The starting design is a nanobody (VHH) modelled against a bacterial DUF4325 domain-containing protein, where it sits across several loops and the adjoining helices.

Target sequence: MRYNMIYNLAKEFTPTPFGRYISDGPKSAEKFRSILIPLLNECHKKNETLTIDLDDVPIGIGSSFLEETFGGVIREKEFNEHQLSEILIIKSNEDKSYIDEIREYIREAQKVINQ

Starting nanobody: EVQVVESGGGLVQPGGSLRLSCAASGFTFTFPNNNQGWYRQAPGNQHERVAIIKDGGRTIYPDSVKGRFTISRDNAKNTGYLQMNSLKSEDTAVYYCATAVVEPDGGPAVYWGQGTQVTVSS

Predicted structure:
Amino acid sequence: MRYNMIYNLAKEFTPTPFGRYISDGPKSAEKFRSILIPLLNECHKKNETLTIDLDDVPIGIGSSFLEETFGGVIREKEFNEHQLSEILIIKSNEDKSYIDEIREYIREAQKVINQ
Amino acid sequence: EVQVVESGGGLVQPGGSLRLSCAASGFTFTFPNNNQGWYRQAPGNQHERVAIIKDGGRTIYPDSVKGRFTISRDNAKNTGYLQMNSLKSEDTAVYYCATAVVEPDGGPAVYWGQGTQVTVSS
């Protein structure tokens, strides 16, 4: 059984994520990715999983934020799609559509890297 | 100052329709980069999110309203809409609009309207 680290986006980062890049603001996807990649690396090294909890964002999480966060991990070439599928777990009880949306973004980013 | 104002509530019979509006003003951003949502609260209940429209136009609905409610927006007017069809008595609530606004020095914040009453009664 693998240990699972839980990171709650709304509580530990912000309940109001917005934008793709640092130039869009301090709670952007680029800023969150600077936290996420080290966590993924730690979990990968220890053979653990990482759950990102997406609940409790009052008006939902923007598509640009999600794409730049998770597609951006692929574009940074720190992880590929297969590695993420083994480490990353998305918890979203309020909006299960995020799980499919994020999976789509990871897959599409991987396709672009493969070209 | 940022203002969010709902309108369009009222009394309607079961099976009827209403269209709510959410006008946002007092800011310098454009809607394509901001989410907007609708919540409702009946007496004695917690807030329930009933619709979200995201940047890029994706929408999210809980099962309780899916197929009956449609959220949309007019980015040029900074106005969102909630079309409510096939209304049921359990839809009776105060409906609140929420929108994200990027403040000049504070980053994104969520602003809520004062609410508009929807009553579905035979």

Residues are numbered sequentially along each chain, not by an antibody scheme. All structures and effects on binding are a prediction model's presumably reasonable guesses, and none is measured.

At the centre, binder Asn35 hydrogen-bonds to the backbone of target Ile59 and Gly60, while binder Ile52, Ala100 and Val110 gather around Ile59. On one side, CDR1 and CDR3 meet target Phe18. On the other, CDR2 offers Asp55 to target Ser63 and Ser64, and Lys54 and Arg58 to target Glu101.

## Variant 1: positions 35, 58 and 108

Asn35→Met + Arg58→Ser + Pro108→Asn alters every CDR. Asn35 holds the target's central loop, Arg58 pairs with target Glu101 and Glu104 and hydrogen-bonds to Tyr105, and Pro108 lies against target Thr16 and Phe18. The variant comes out behind in the prediction. It has no reliable placement, so lost polar bonds are only a plausible cause. The starting design remains the template, the best design so far.

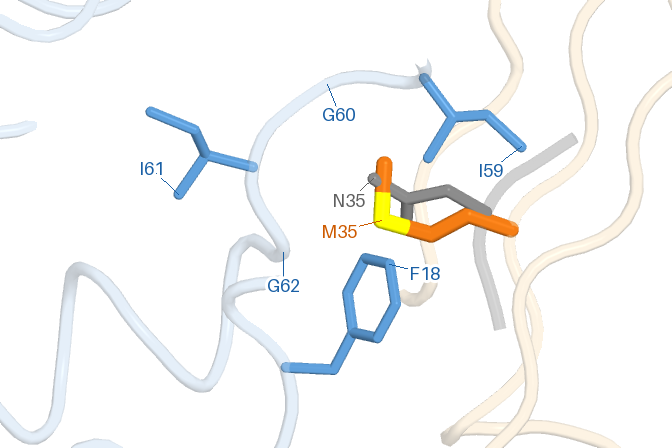
Asn35→Met near target Phe18 and Ile59 to Gly62, with the old side chain gray, the new one orange and target residues blue. Throughout, dashed lines are the polar contacts of just the one model drawn; only those that persist from model to model count as bonds in the text.

## Variant 2: positions 35, 55 and 60

Asn35→Gln + Asp55→Leu + Ile60→Phe changes the residues that contact, respectively, the target's central loop, its Ser63 and Ser64, and its Asp95 and Tyr98. The result is a far poorer predicted binder. Its position is uncertain, but leucine cannot reproduce aspartate's side-chain hydrogen bonds, and glutamine may overreach the backbone that asparagine meets.

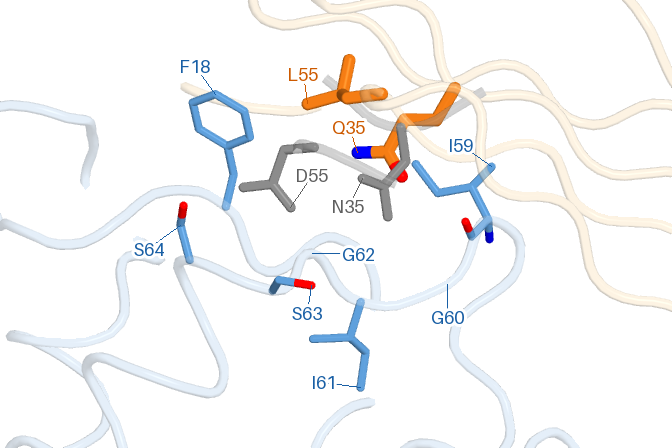
Asn35→Gln + Asp55→Leu beside target Phe18 and Ile59 to Ser64.

## Variant 3: positions 29 and 102

In Phe29→Arg + Val102→Ala, the phenylalanine has no consistent target partner, whereas the valine rests on target Phe18. The pair is predicted to be beneficial and gives the new template. Arg29 lies against target Asp24 and hydrogen-bonds to its backbone, and Ala102 still reaches Phe18, although binder Arg49 loses its bond to the backbone of target Val57. The added polar contact may account for the gain, but neither mutation is tested alone.

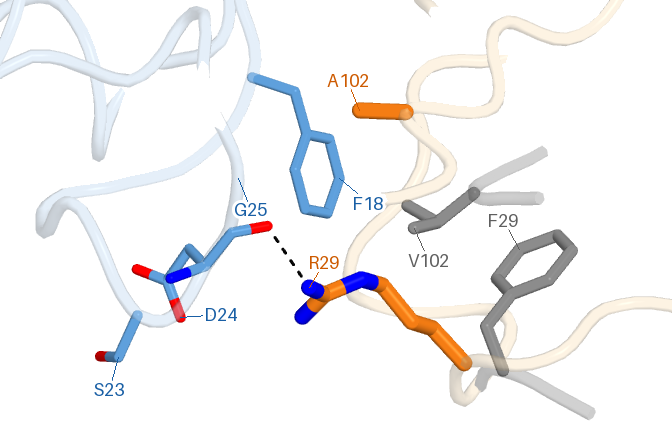
Phe29→Arg + Val102→Ala with target Phe18, Ser23, Asp24 and Gly25.

## Variant 4: positions 29, 55 and 99

Arg29→Lys + Asp55→Tyr + Thr99→Asp replaces the partners of target Asp24 and the two serines, along with a threonine that grazes target Ile59. It ranks far worse, and no dependable complex emerges. Tyrosine may be too bulky for the serine site, and Asp99 could bring an unpaired charge near a hydrophobic surface.

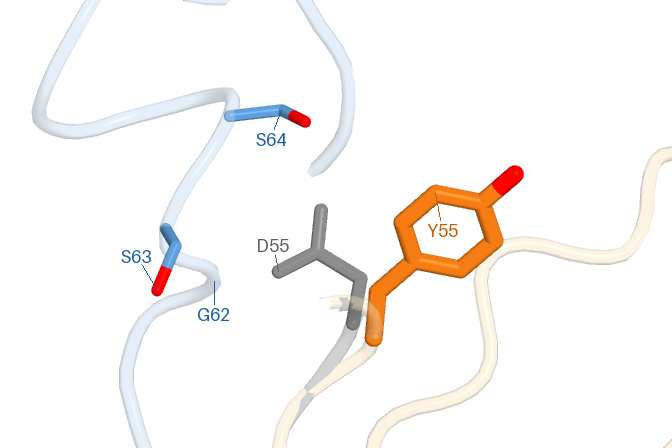
Asp55→Tyr, laid onto the template's pose, with target Gly62, Ser63 and Ser64.

## Variant 5: positions 35 and 58

Asn35→Phe + Arg58→Lys exchanges the amide bonded to the target's central loop and the arginine paired with target Glu101 and Glu104. This is expected to reduce affinity sharply. The binding mode is unresolved; since lysine keeps the positive charge, the likelier cause is a large ring that cannot replace the amide's hydrogen bonds.

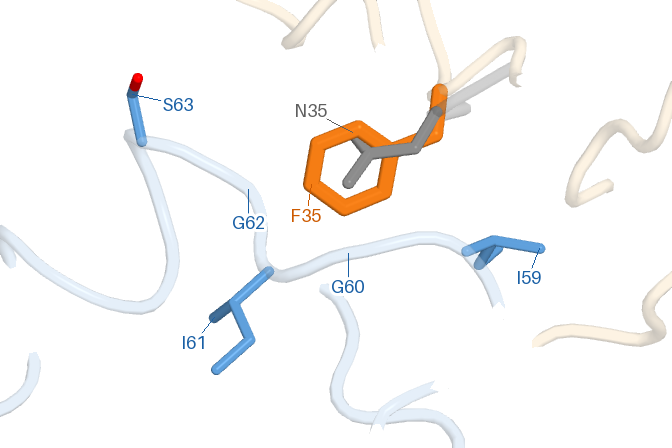
Asn35→Phe against target Ile59 to Ser63.

## Variant 6: positions 36 and 100

Gln36→Ile + Ala100→Leu centres on target Ile59, which the glutamine only brushes and the alanine contacts directly. The variant comes out ahead in the prediction, and both mutations are carried forward. Ile36 stays marginal, but Leu100 spans target Thr16, Phe18 and Ile59. Leucine probably fills this largely nonpolar patch more completely, outweighing the lost packing of binder Tyr39 against target Pro58.

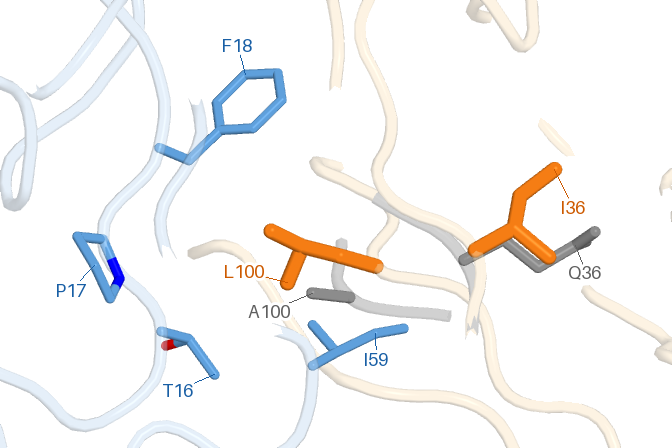
Gln36→Ile + Ala100→Leu with target Thr16, Pro17, Phe18 and Ile59.

## Variant 7: positions 58 and 100

Arg58→His + Leu100→Asp involves the salt bridges to target Glu101 and Glu104 and the newly placed leucine. The combination is predicted to be deleterious. His58 hydrogen-bonds to target Ser97 instead, Asp100 keeps target Phe18 and Ile59 but loses Thr16, and binder Asn35 no longer packs against Ile59. Both the missing salt bridges and a carboxylate among nonpolar groups are likely costs.

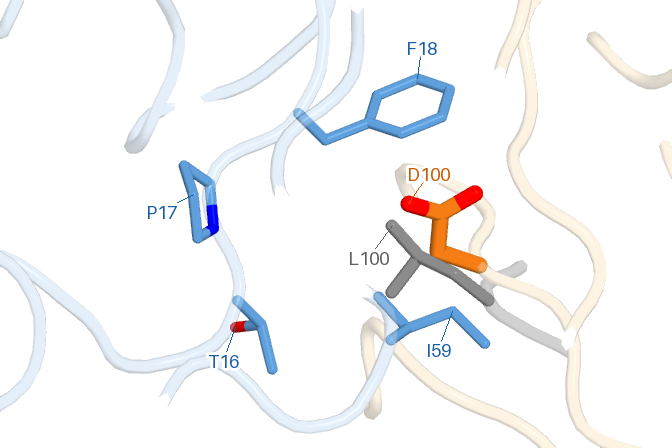
Leu100→Asp among target Thr16, Pro17, Phe18 and Ile59.

## Variant 8: positions 34, 54 and 55

The next variant is Asn34→Glu + Lys54→Gly + Asp55→Ala. Asn34 skims target Phe18, Lys54 bonds to the backbone of target Ile61 and pairs with Glu101, and Asp55 holds the target serines. It falls far behind in the prediction, without a credible placement. Removing two adjacent polar side chains presumably strips CDR2 of much of its anchoring.

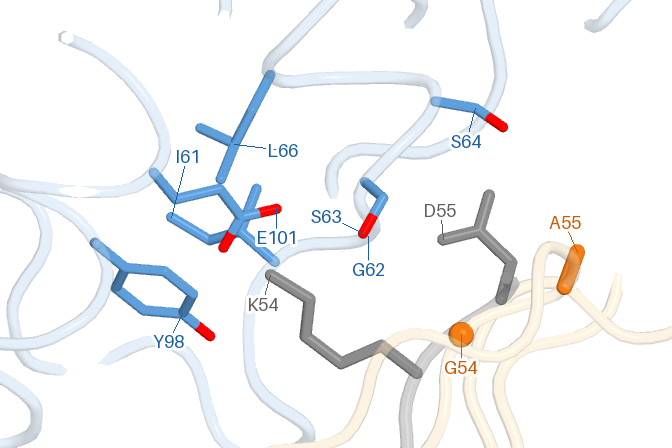
Lys54→Gly + Asp55→Ala with target Ile61 to Ser64, Tyr98 and Glu101.

## Variant 9: positions 60 and 110

Ile60→Tyr + Val110→Ile enlarges one residue lying on target Asp95 and Tyr98 and another that just reaches target Thr16 and Ile59. This is a better predicted binder and becomes the template. Tyr60 retains Asp95 and hydrogen-bonds to the backbone of target Glu94, while Ile110 settles against target Thr16 and Pro58.

Elsewhere, binder Phe31, Tyr39 and Arg49 gain contacts with target Phe18, Pro58 and Glu94, respectively, while binder Lys54 and Ala102 lose their packing on target Ser63 and Phe18. The benefit may therefore be spread across the interface.

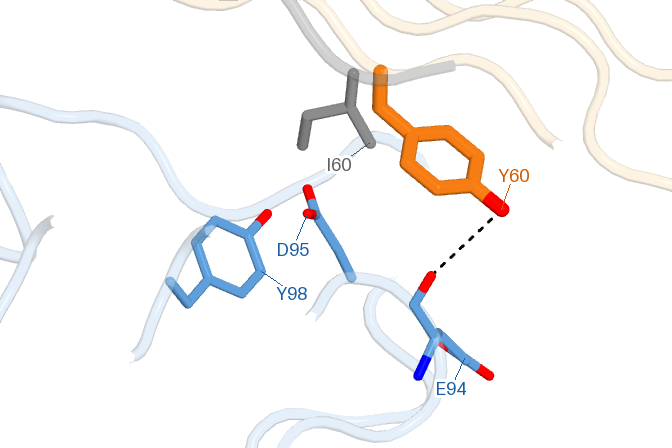
Ile60→Tyr beside target Glu94, Asp95 and Tyr98.

## Variant 10: positions 100 and 107

Leu100→Arg + Gly107→Leu changes the leucine on target Thr16, Phe18 and Ile59 and a glycine at the edge of target Pro26. The variant ranks worse. Yet Arg100 keeps that packing and bonds to the backbone of target Pro58 and Gly60, and Leu107 meets target Lys27. Binder Tyr39 shifts from target Pro58 to Ile59, and binder Phe31 leaves target Phe18. These rearrangements, or partial burial of a charge, may cost more than the new bonds return.

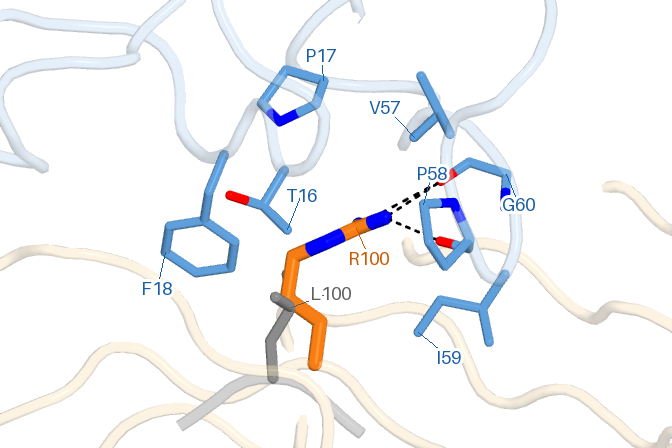
Leu100→Arg with target Thr16 to Phe18 and Val57 to Gly60.

## Variant 11: positions 32 and 54

In Pro32→Ile + Lys54→Thr, the proline hardly meets target Phe18, while the lysine lies along target Ile61 and Tyr98 and pairs with Glu101. The change is predicted to be strongly deleterious. Ile32 finds no lasting partner, Thr54 hydrogen-bonds to target Ser63, and binder Phe31 loses target Phe18. Threonine appears too short to reach Tyr98 and has no charge to offer Glu101.

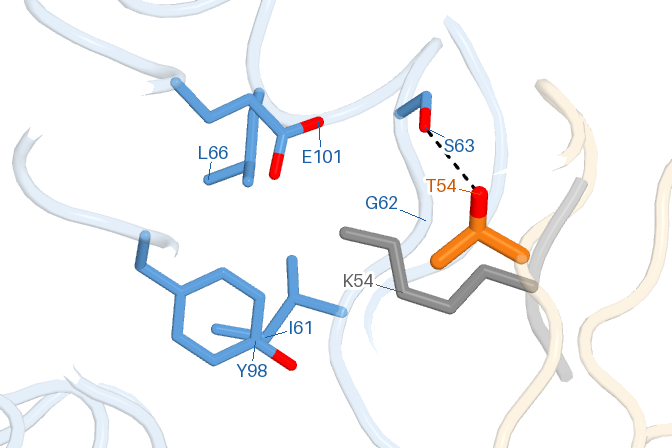
Lys54→Thr with target Ile61, Ser63, Tyr98 and Glu101.

## Variant 12: positions 31 and 37

Phe31→Ile + Gly37→Arg replaces a ring resting on target Phe18 and a glycine in faint contact with target Ile59. A large reduction in affinity is expected. No trustworthy geometry shows why, though there may be little room for a long, charged side chain at position 37.

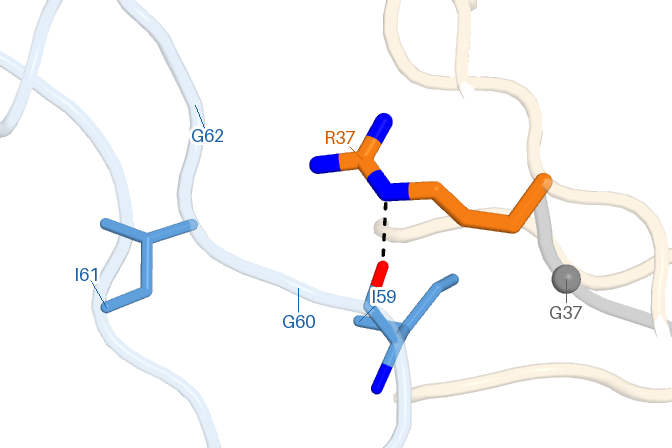
Gly37→Arg next to target Ile59 to Gly62.

## Variant 13: positions 35 and 54

Asn35→Leu + Lys54→Leu substitutes the partners of the target's central backbone and its Glu101. The variant ranks far worse and cannot be placed with confidence. Leucine could preserve some packing, but supplies neither the hydrogen bonds nor the salt bridge, which suggests that nonpolar contact alone is insufficient here.

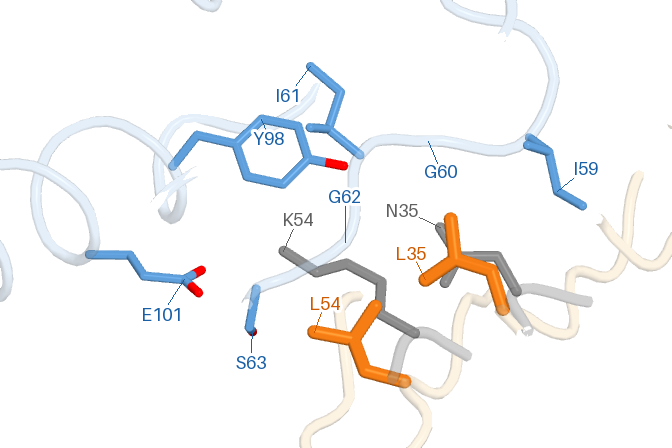
Asn35→Leu + Lys54→Leu with target Ile59 to Ser63, Tyr98 and Glu101.

## Variant 14: positions 37 and 110

Gly37→Tyr + Ile110→Glu alters the glycine bordering target Ile59 and the isoleucine on target Thr16 and Pro58. It yields a much poorer predicted binder, with no settled orientation. Crowding by the tyrosine and a charge in place of nonpolar packing are both possible causes.

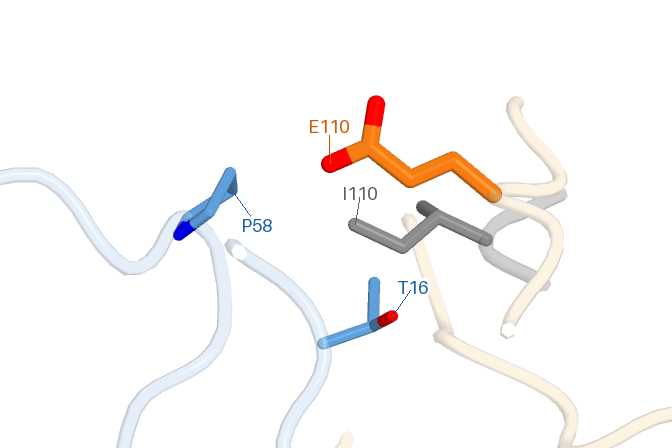
Ile110→Glu, superimposed on the template's pose, with target Thr16 and Pro58.

## Variant 15: positions 100, 106 and 110

Leu100→Trp + Gly106→Tyr + Ile110→Tyr puts aromatic rings into CDR3. Leu100 and Ile110 together cover target Thr16, Phe18, Pro58 and Ile59, and Gly106 grazes target Pro26. In the prediction, the variant comes out far behind. Its contacts cannot be assigned, but the rings may exceed the space that the aliphatic side chains occupy.

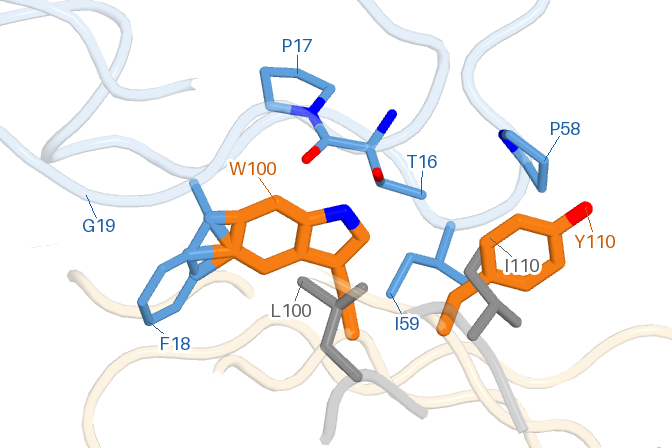
Leu100→Trp + Ile110→Tyr with target Thr16 to Gly19, Pro58 and Ile59.

## Variant 16: positions 33, 54 and 101

Of the residues changed in Asn33→Met + Lys54→Arg + Val101→Gly, only Lys54 steadily contacts the target in the template, at Ile61, Tyr98 and Glu101. The set is expected to enhance affinity and is carried forward. Arg54 keeps Tyr98 and the Glu101 salt bridge and hydrogen-bonds to the Ile61 backbone, while binder Asn34 gains packing on target Phe18. Arginine's broad guanidinium group may serve both polar partners well, although binder Met33 and Gly101, still without steady contacts, could contribute through loop shape.

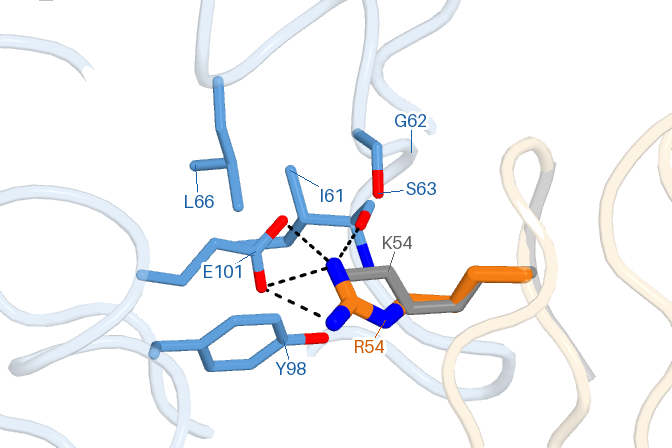
Lys54→Arg among target Ile61, Leu66, Tyr98 and Glu101.

## Variant 17: positions 34, 58 and 60

Asn34→Ala + Arg58→Ile + Tyr60→Thr shortens the residues touching target Phe18, Glu101 and Asp95, respectively. The effect is predicted to be severely deleterious. Ala34 and Thr60 scarcely reach those partners, Ile58 has no stable contact, and binder Arg49 loses its salt bridge to target Glu94. Binder Thr30 and Met33 replace Phe31 on target Phe18, apparently too little to offset the losses along the acidic surface.

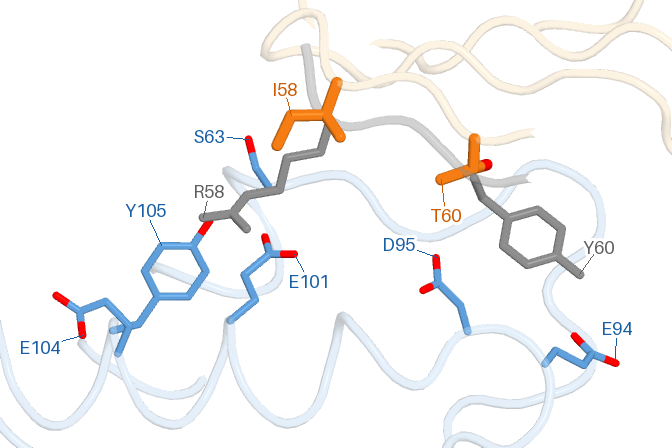
Arg58→Ile + Tyr60→Thr with target Glu94, Asp95, Glu101, Glu104 and Tyr105.

## The resulting design

Variant 16 is the best design overall. It ranks far better than the start, and its interface is predicted with confidence. It carries Phe29→Arg + Asn33→Met + Gln36→Ile + Lys54→Arg + Ile60→Tyr + Ala100→Leu + Val101→Gly + Val102→Ala + Val110→Ile, although the bonds from Arg29 to target Asp24 and from Tyr60 to target Glu94 do not persist.

Final nanobody: EVQVVESGGGLVQPGGSLRLSCAASGFTRTFPMNNIGWYRQAPGNQHERVAIIRDGGRTYYPDSVKGRFTISRDNAKNTGYLQMNSLKSEDTAVYYCATLGAEPDGGPAIYWGQGTQVTVSS

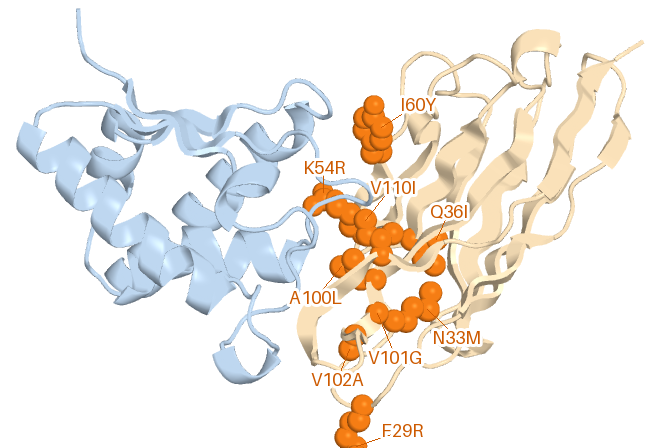
The final complex, with the target pale blue, the binder pale orange and side chains that differ from the start as orange spheres.

The predictions favor a binder that combines polar anchors with moderately sized hydrophobic groups, though each preference is inferred from combined mutations. The anchors are Asn35 on the backbone of target Ile59 and Gly60, Tyr39 on that of target Pro58, and Asp55 on target Ser63 and Ser64. Long, positive side chains at binder positions 54 and 58 complement target Glu101, as binder Arg49 does target Glu94, with Tyr60 resting on target Asp95. Branched aliphatic residues at binder positions 100 and 110, alongside Ile52, Pro108 and Phe31, cover the patch formed by target Thr16, Phe18, Pro58 and Ile59.

The predictions disfavor designs that replace binder Asn35 or Asp55, remove the positive charge at 54 or 58, put a large side chain in place of Gly37, or bring charges or bulky rings to 100 and 110.